Refining a nanobody against the flagellar protein FliT

The starting design was a 120-residue nanobody (VHH), modelled with its three binding loops, CDR1 to CDR3, against a helical face of FliT from Propionivibrio. None of the binders here was made or assayed, and all structures and binding effects are predictions.

Target sequence: MEIERQYLAALDLTHQMVIAAGTQDWETLTGLEKLRAERIAATPSIASLTSSLEPALARRIATIITEIERENVEILEQIQAWQKHARILLRLDKSEPLPERQQ

Starting binder: QVQLVETGGGLVQAGGSLRLSCAASGNIRHIRSMGWFRQAPGKQRELVAAINGVGTTNYADSVKGRFTISRDNTKGSVYLQMNSLKPEDTAVYYCAADEKYLLSDDPDYWGRGTQVTVSS

In silico complex, binder last:
Amino acid sequence: MEIERQYLAALDLTHQMVIAAGTQDWETLTGLEKLRAERIAATPSIASLTSSLEPALARRIATIITEIERENVEILEQIQAWQKHARILLRLDKSEPLPERQQ
Amino acid sequence: QVQLVETGGGLVQAGGSLRLSCAASGNIRHIRSMGWFRQAPGKQRELVAAINGVGTTNYADSVKGRFTISRDNTKGSVYLQMNSLKPEDTAVYYCAADEKYLLSDDPDYWGRGTQVTVSS
Repeated sequence: MEIERQYLAALDLTHQMVIAAGTQDWETLTGLEKLRAERIAATPSIASLTSSLEPALARRIATIITEIERENVEILEQIQAWQKHARILLRLDKSEPLPERQQ
Repeated sequence: QVQLVETGGGLVQAGGSLRLSCAASGNIRHIRSMGWFRQAPGKQRELVAAINGVGTTNYADSVKGRFTISRDNTKGSVYLQMNSLKPEDTAVYYCAADEKYLLSDDPDYWGRGTQVTVSS
């Protein structure tokens, strides 16, 4: 129960990062990344608890970790899309209007 | 811009069963948890059951073993199967949805509610 809630809190922070990246709020994203790192560091390692975890709980925690990784990929995709957009703006900043806001 | 529509409420005899459904529509991309609250006349609103996108469920102690929450991941729908109903279960039942995986006591979105009345 307690360990599952700790991993869910990390997942909630990750989802907030998805929203921040999608709205191009890089300041919030950086702050959330720091907070998530602090929460993960405070969370007991799965390895230290492996022999004491019920199999159903272990499967649920594995599912949470998988979802964190899936949302990390989404965050990276948003960052890469913005970086591509920024390179276009820097290359053409004297002669082209700014593009509309990206997702 | 998320709308939640509850169906399935009504009048039922004690010991009977009901199944509530909640359909979410609109911009549901960031919804991560859904659940049911209820409010009886003169009482505070209370969480009944919640489920999130990774399959974690939570139940009020008063309904454990009698109620089951489930969801259809593809449609953004959540269901509450209510068995062995008691007059104490009489309340307006509200669907709720949240962008957090841990459903809060102040969810982002609410339905209009559906009445469940359990007669003896």

Residues are numbered sequentially along each chain, without an antibody numbering scheme, and belong to the binder unless marked as the target's. In CDR1, His30 lay against target His15 and Ile19, while Arg32 formed a salt bridge with target Glu71. In CDR2, Val54 rested on target Thr63, Ile64 and Glu67. In CDR3, Tyr101 lay across target Leu11, Asp12 and His15 and hydrogen-bonded to target Glu67 and Glu71, flanked by Lys100 on target Asp12 and Leu102 on target Leu8. Each variant was made from the running best, initially this design, and compared with it.

With p.Val54Leu and p.Tyr101Ile, predicted binding was weaker. Leucine lengthened the CDR2 side chain beside target Thr63, and isoleucine removed the ring and hydroxyl that had suited target His15 and the nearby glutamates. The variant could not be placed reliably, and either change might have been responsible.

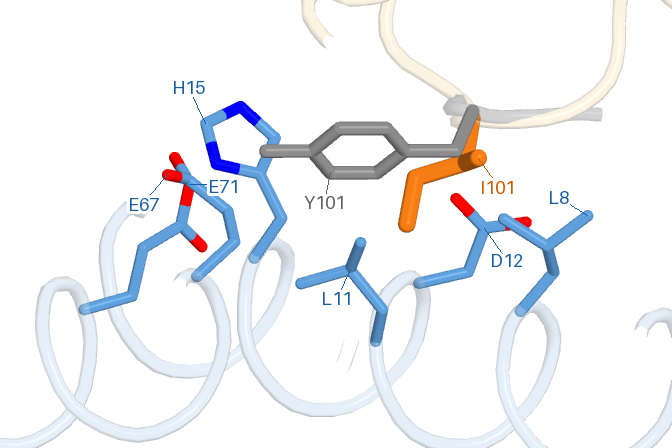
The p.Tyr101Ile change on the earlier pose near target Leu11, His15, Glu67 and Glu71, with the old side chain gray, the new one orange and target residues blue. In every panel, a dashed line is a polar contact in that particular model; the text counts only contacts that most of the models share.

The change p.Thr56Ser left predicted binding about the same. This CDR2 position kept its hydrogen bond to target Glu4, as serine also has a hydroxyl, but now leaned on that residue instead of target Leu8. Val54 also lost touch with target Glu67. Threonine's methyl group seemed dispensable, and the starting design remained the running best.

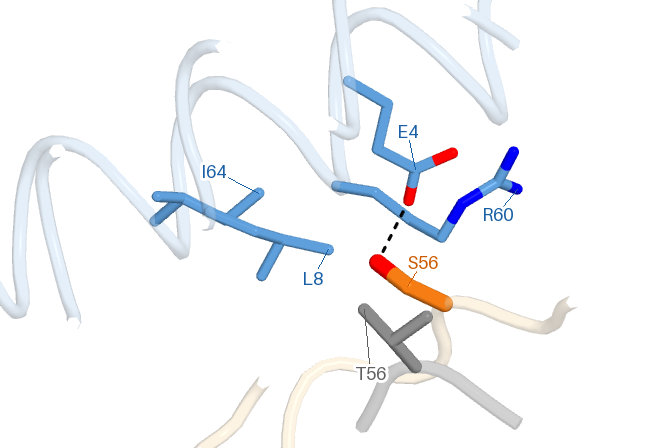
The p.Thr56Ser change near target Glu4 and Leu8.

Combining p.Thr56Ser with p.Tyr101Phe was predicted to destabilize the complex, and no dependable pose emerged. Because the serine alone had been neutral, phenylalanine was the likelier cause. It keeps the ring but lacks the hydroxyl, which suggested that tyrosine's hydrogen bonds to target Glu67 and Glu71 mattered.

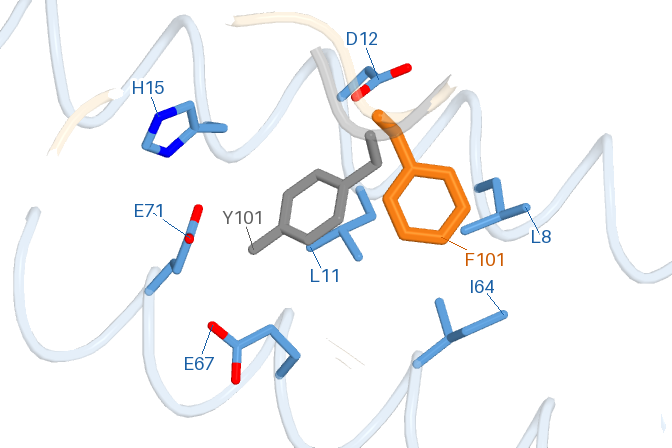
The p.Tyr101Phe change on the earlier pose, near target His15, Glu67 and Glu71.

The p.Leu102Arg variant came out behind in the prediction. Leucine had made a hydrophobic contact with target Leu8 and a backbone hydrogen bond to target Asp12. Arginine's position was uncertain, but a long, charged side chain was plausibly a poor partner for the target's leucine, even with an aspartate nearby.

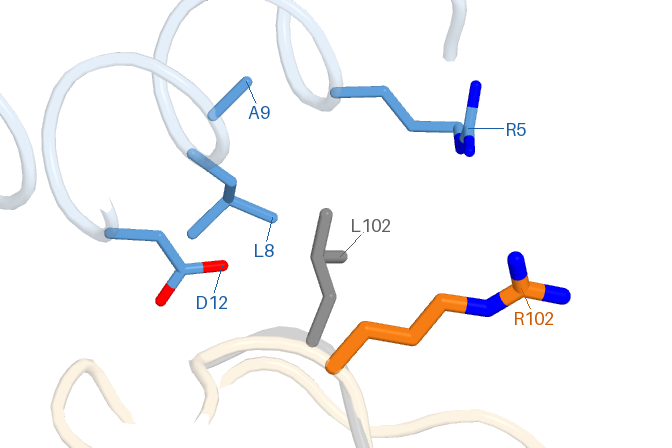
The p.Leu102Arg change on the earlier pose, near target Arg5, Leu8 and Asp12.

On its own, p.Tyr101Lys was predicted to diminish binding and gave no trustworthy pose. A positive charge might seem suited to target Glu67 and Glu71, but flexible lysine probably could not replace the broad ring lying over target Leu11 and His15.

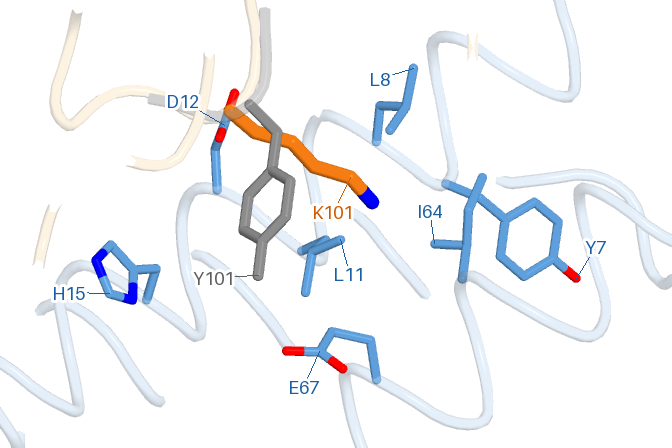
The p.Tyr101Lys change on the earlier pose, near target Leu11, His15 and Glu67.

Predicted binding was weaker with p.Arg32Leu and p.Lys100Pro. Leucine could supply neither arginine's salt bridge to target Glu71 nor its hydrogen bond to target His15. Proline removed a positive charge beside target Asp12 and would restrict the CDR3 backbone. With no settled pose, the two effects could not be separated.

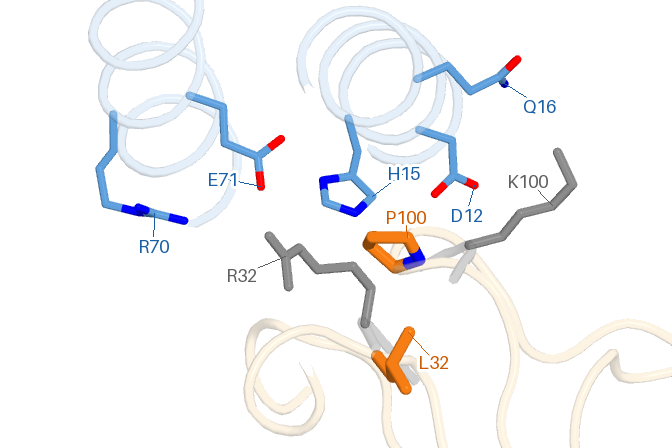
The p.Arg32Leu and p.Lys100Pro changes on the earlier pose, near target Asp12, His15 and Glu71.

For p.Asn52Gly, predicted binding was stronger. This CDR2 asparagine had only grazed target Leu8, and glycine made no lasting contact. The hydrogen bonds from Thr56 to target Glu4 and from the Leu102 backbone to target Asp12 also disappeared, so the contacts did not explain the gain. The variant became the running best.

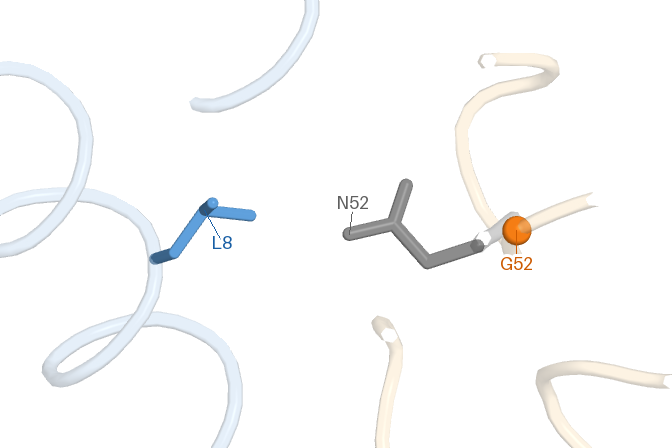
The p.Asn52Gly change near target Leu8.

A variant carrying p.Glu99Trp and p.Tyr101Ile came out far behind in the prediction and had no reliable pose. In CDR3, Glu99 had just brushed target His15 and Ile19, and tryptophan added considerable bulk there. Isoleucine again stripped position 101 of its ring and hydroxyl, so the tryptophan could not be judged separately.

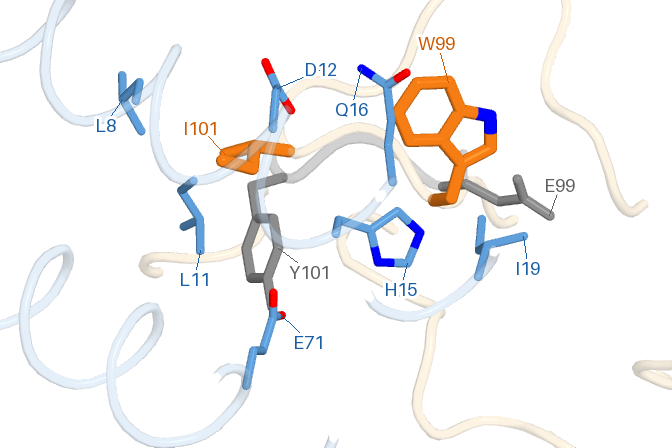
The p.Glu99Trp and p.Tyr101Ile changes near target Leu11, His15, Ile19 and Glu71.

Together, p.Glu99Gln and p.Lys100Arg were predicted to boost binding. Glutamine settled against target Ile19, which glutamate had scarcely reached, perhaps because a neutral side chain sits more easily on a hydrophobic one. Arginine preserved the positive charge near target Asp12 but touched it more lightly than lysine had. Neither change was isolated, and both were carried forward.

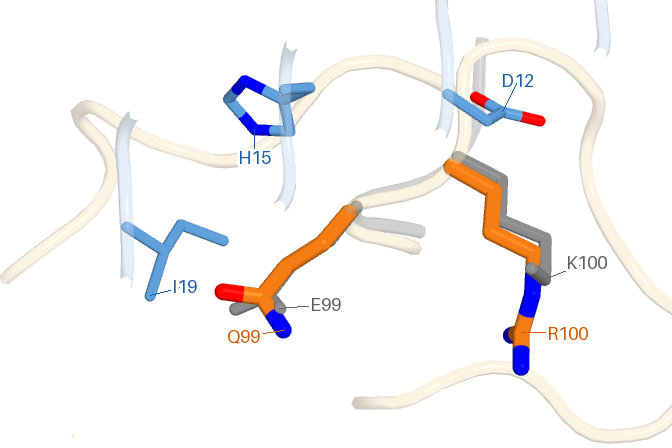
The p.Glu99Gln and p.Lys100Arg changes near target Asp12, His15 and Ile19.

With p.Arg29Ser, predicted binding was much weaker. In the running best, this CDR1 arginine formed a salt bridge with target Glu74, for which serine has neither the charge nor the reach. The variant's placement was uncertain, but so large a loss from one change suggested that the bridge helped anchor the loop.

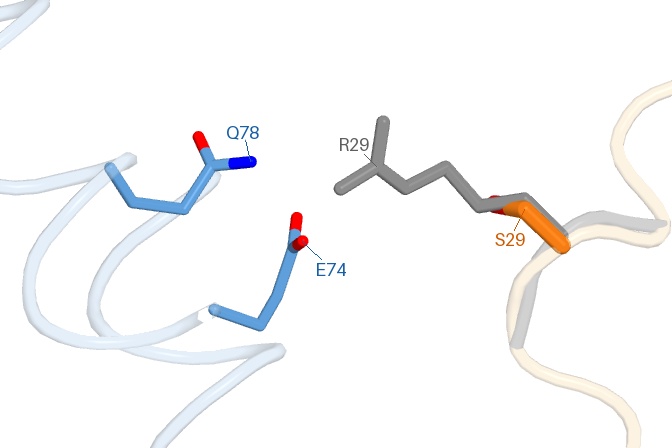
The p.Arg29Ser change on the earlier pose, near target Glu74 and Gln78.

The pair p.His30Leu and p.Tyr101Trp was predicted to destabilize the complex severely. His30 had lain against target His15 and Ile19, with a backbone hydrogen bond to the former, and leucine offered a different shape there. Tryptophan kept position 101 aromatic but was larger and had no hydroxyl for the target's glutamates. No firm pose was available to show which change mattered more.

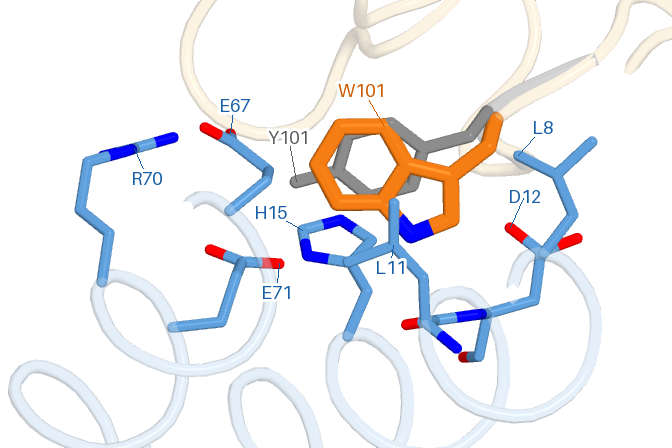
The p.Tyr101Trp change on the earlier pose, near target His15, Glu67 and Glu71.

The variant with p.Thr57Ile and p.Gln99Ile came out ahead in the prediction. Position 57, in CDR2, had no persistent target contact before or after. Ile99 retained the contact with target Ile19, now pairing hydrophobic side chains, and Tyr101 gained close contact with target Glu71. The hydrophobic match was a plausible explanation, though an indirect effect of Ile57 remained possible. Both changes entered the running best.

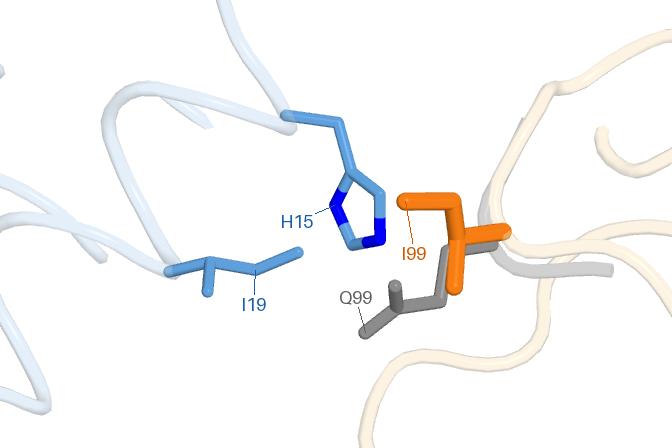
The p.Gln99Ile change near target His15 and Ile19.

The reversal p.Gly52Asn made little difference to predicted binding. Asparagine again grazed target Leu8, while Val54 gained contact with target Leu11, Thr56 with target Leu8 and Tyr101 with target Asp12. More contacts thus brought no advantage, and glycine's earlier benefit appeared to depend on the surrounding sequence. Gly52 stayed.

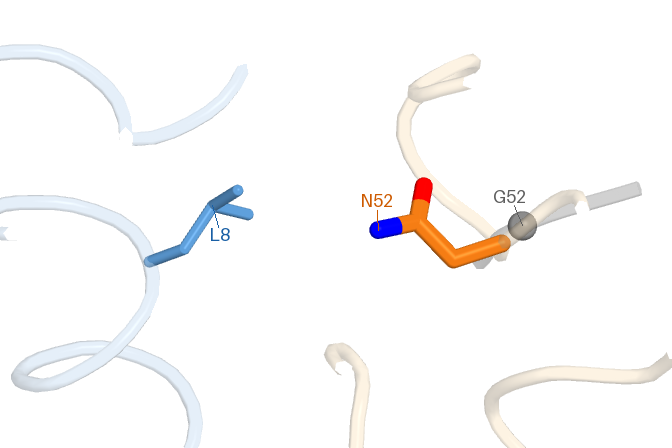
The p.Gly52Asn change near target Leu8.

Introducing p.Arg29Tyr and p.Ile99Asp was predicted to diminish binding sharply, and the pose became unreliable. Tyrosine could not form the salt bridge to target Glu74, and aspartate put a charge where isoleucine had met hydrophobic target Ile19. Both were plausible liabilities, but their shares were unknown.

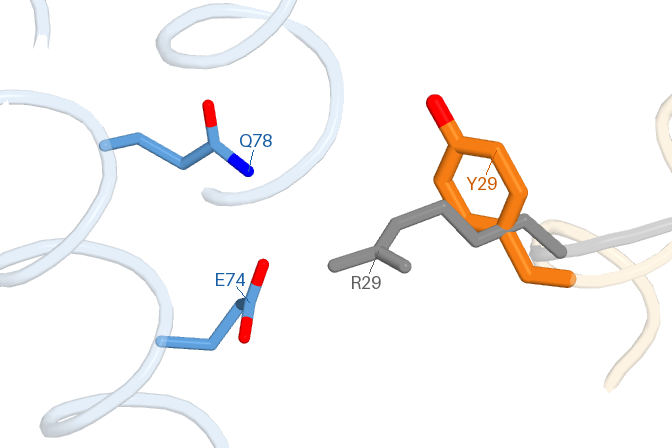
The p.Arg29Tyr change on the earlier pose, near target Glu74 and Gln78.

With p.Val54Ile and p.Leu102Ile, the prediction was essentially level. Ile54 rested on target Thr63 and Glu67 as valine had, and Ile102 took over leucine's contact with target Leu8. Both sites seemed to accept a similar branched hydrocarbon side chain, but neither change was kept.

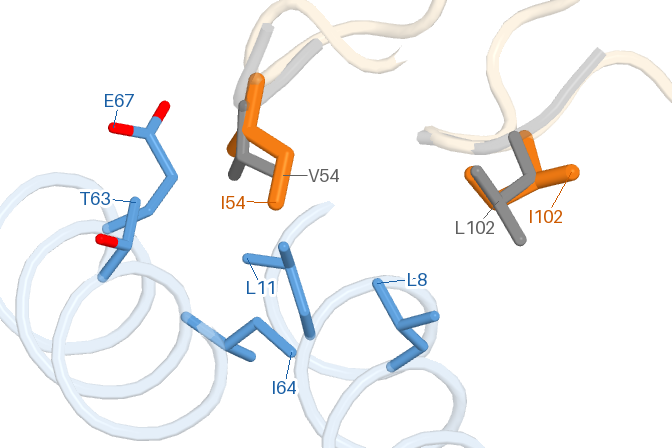
The p.Val54Ile and p.Leu102Ile changes near target Leu8, Thr63 and Glu67.

The p.Arg32Ala variant fell far behind in the prediction, with no convincing pose. Alanine's methyl group could neither cover target His15 nor pair with target Glu71. Arginine's interactions there apparently outweighed any repulsion from nearby target Arg70, consistent with the earlier variant containing Leu32.

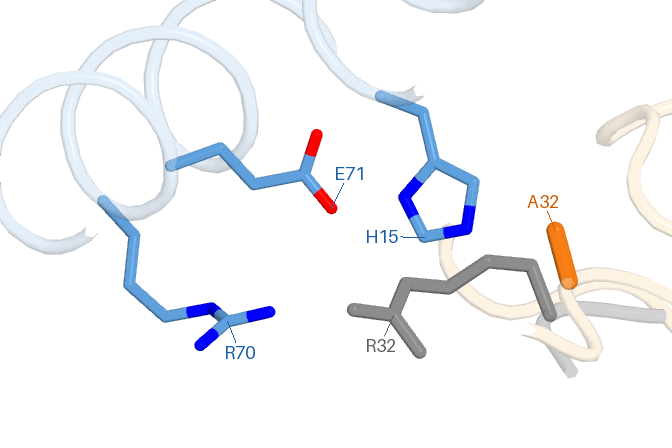
The p.Arg32Ala change on the earlier pose, near target His15, Arg70 and Glu71.

Predicted binding was weaker for p.Gly53Thr with p.Leu102Ile. Neither residue at CDR2 position 53 made steady target contact, Ile102 still met target Leu8, and Tyr101 gained contact with target Asp12, so the interface offered no explanation. Since Ile102 had been tolerated in another pairing, threonine may have hindered a loop shape that glycine allowed.

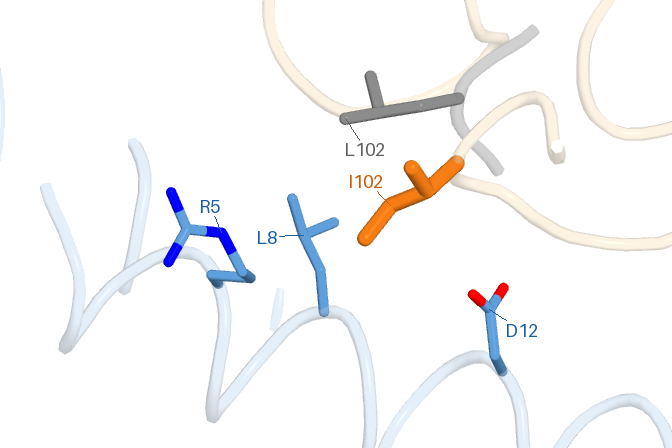
The p.Leu102Ile change near target Arg5, Leu8 and Asp12.

Pairing p.Gly52Asn with p.Leu102Ile left predicted binding about the same. Asn52 skimmed target Leu8, Ile102 lay against it and made a backbone hydrogen bond to target Asp12, and Tyr101 also drew against that aspartate. Extra contacts again gave no clear benefit, and the running best stood.

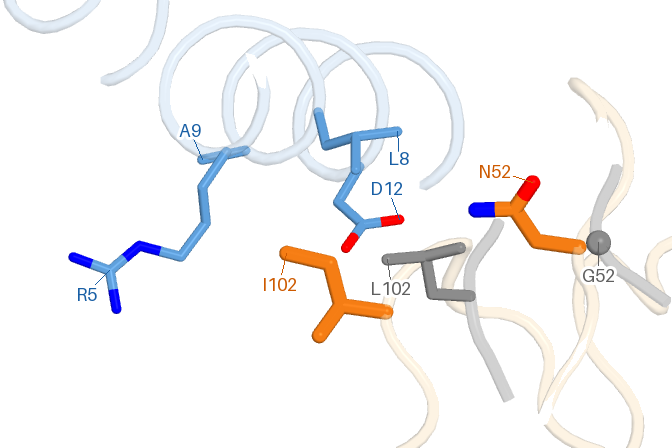
The p.Gly52Asn and p.Leu102Ile changes near target Leu8 and Asp12.

The best design overall was therefore the variant that introduced Ile57 and Ile99. It differed from the start by p.Asn52Gly, p.Thr57Ile, p.Glu99Ile and p.Lys100Arg. Its predicted binding was far stronger than the starting design's, although confidence in the modelled interface was only moderate.

Final binder: QVQLVETGGGLVQAGGSLRLSCAASGNIRHIRSMGWFRQAPGKQRELVAAIGGVGTINYADSVKGRFTISRDNTKGSVYLQMNSLKPEDTAVYYCAADIRYLLSDDPDYWGRGTQVTVSS

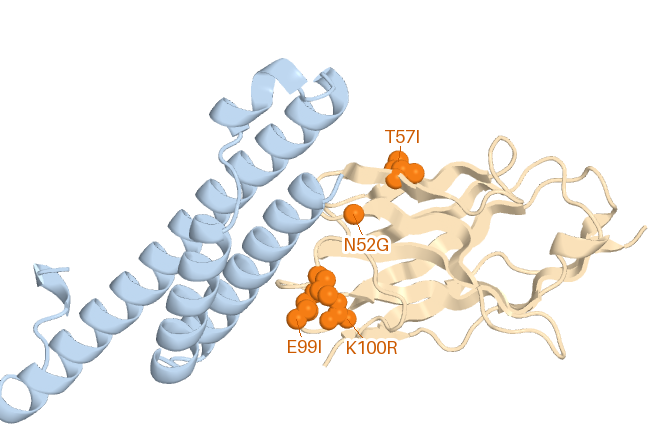
The whole final complex, with the target pale blue, the binder pale orange and side chains that differ from the start as orange spheres.

Against this face of FliT, the predictions favored tyrosine at position 101, with its ring over target Leu11 and His15 and its hydroxyl available to target Glu67 and Glu71. Every variant that replaced it fell behind, although only lysine was tried alone. They also favored long, positive side chains at positions 29 and 32, where arginines paired with target Glu74 and Glu71. His30 lay on target His15 and Ile19, but was never changed alone.

Around these polar anchors, the predictions favored branched hydrophobic residues: isoleucine at 99 against target Ile19, leucine or isoleucine at 102 against target Leu8, and valine or isoleucine at 54 against target Thr63 and Glu67. Position 100 carried lysine or arginine beside target Asp12 in every running best. The predictions argued against removing Tyr101 or either CDR1 arginine and against arginine at 102, and, less certainly, against an acidic residue at 99 or the loss of Gly53.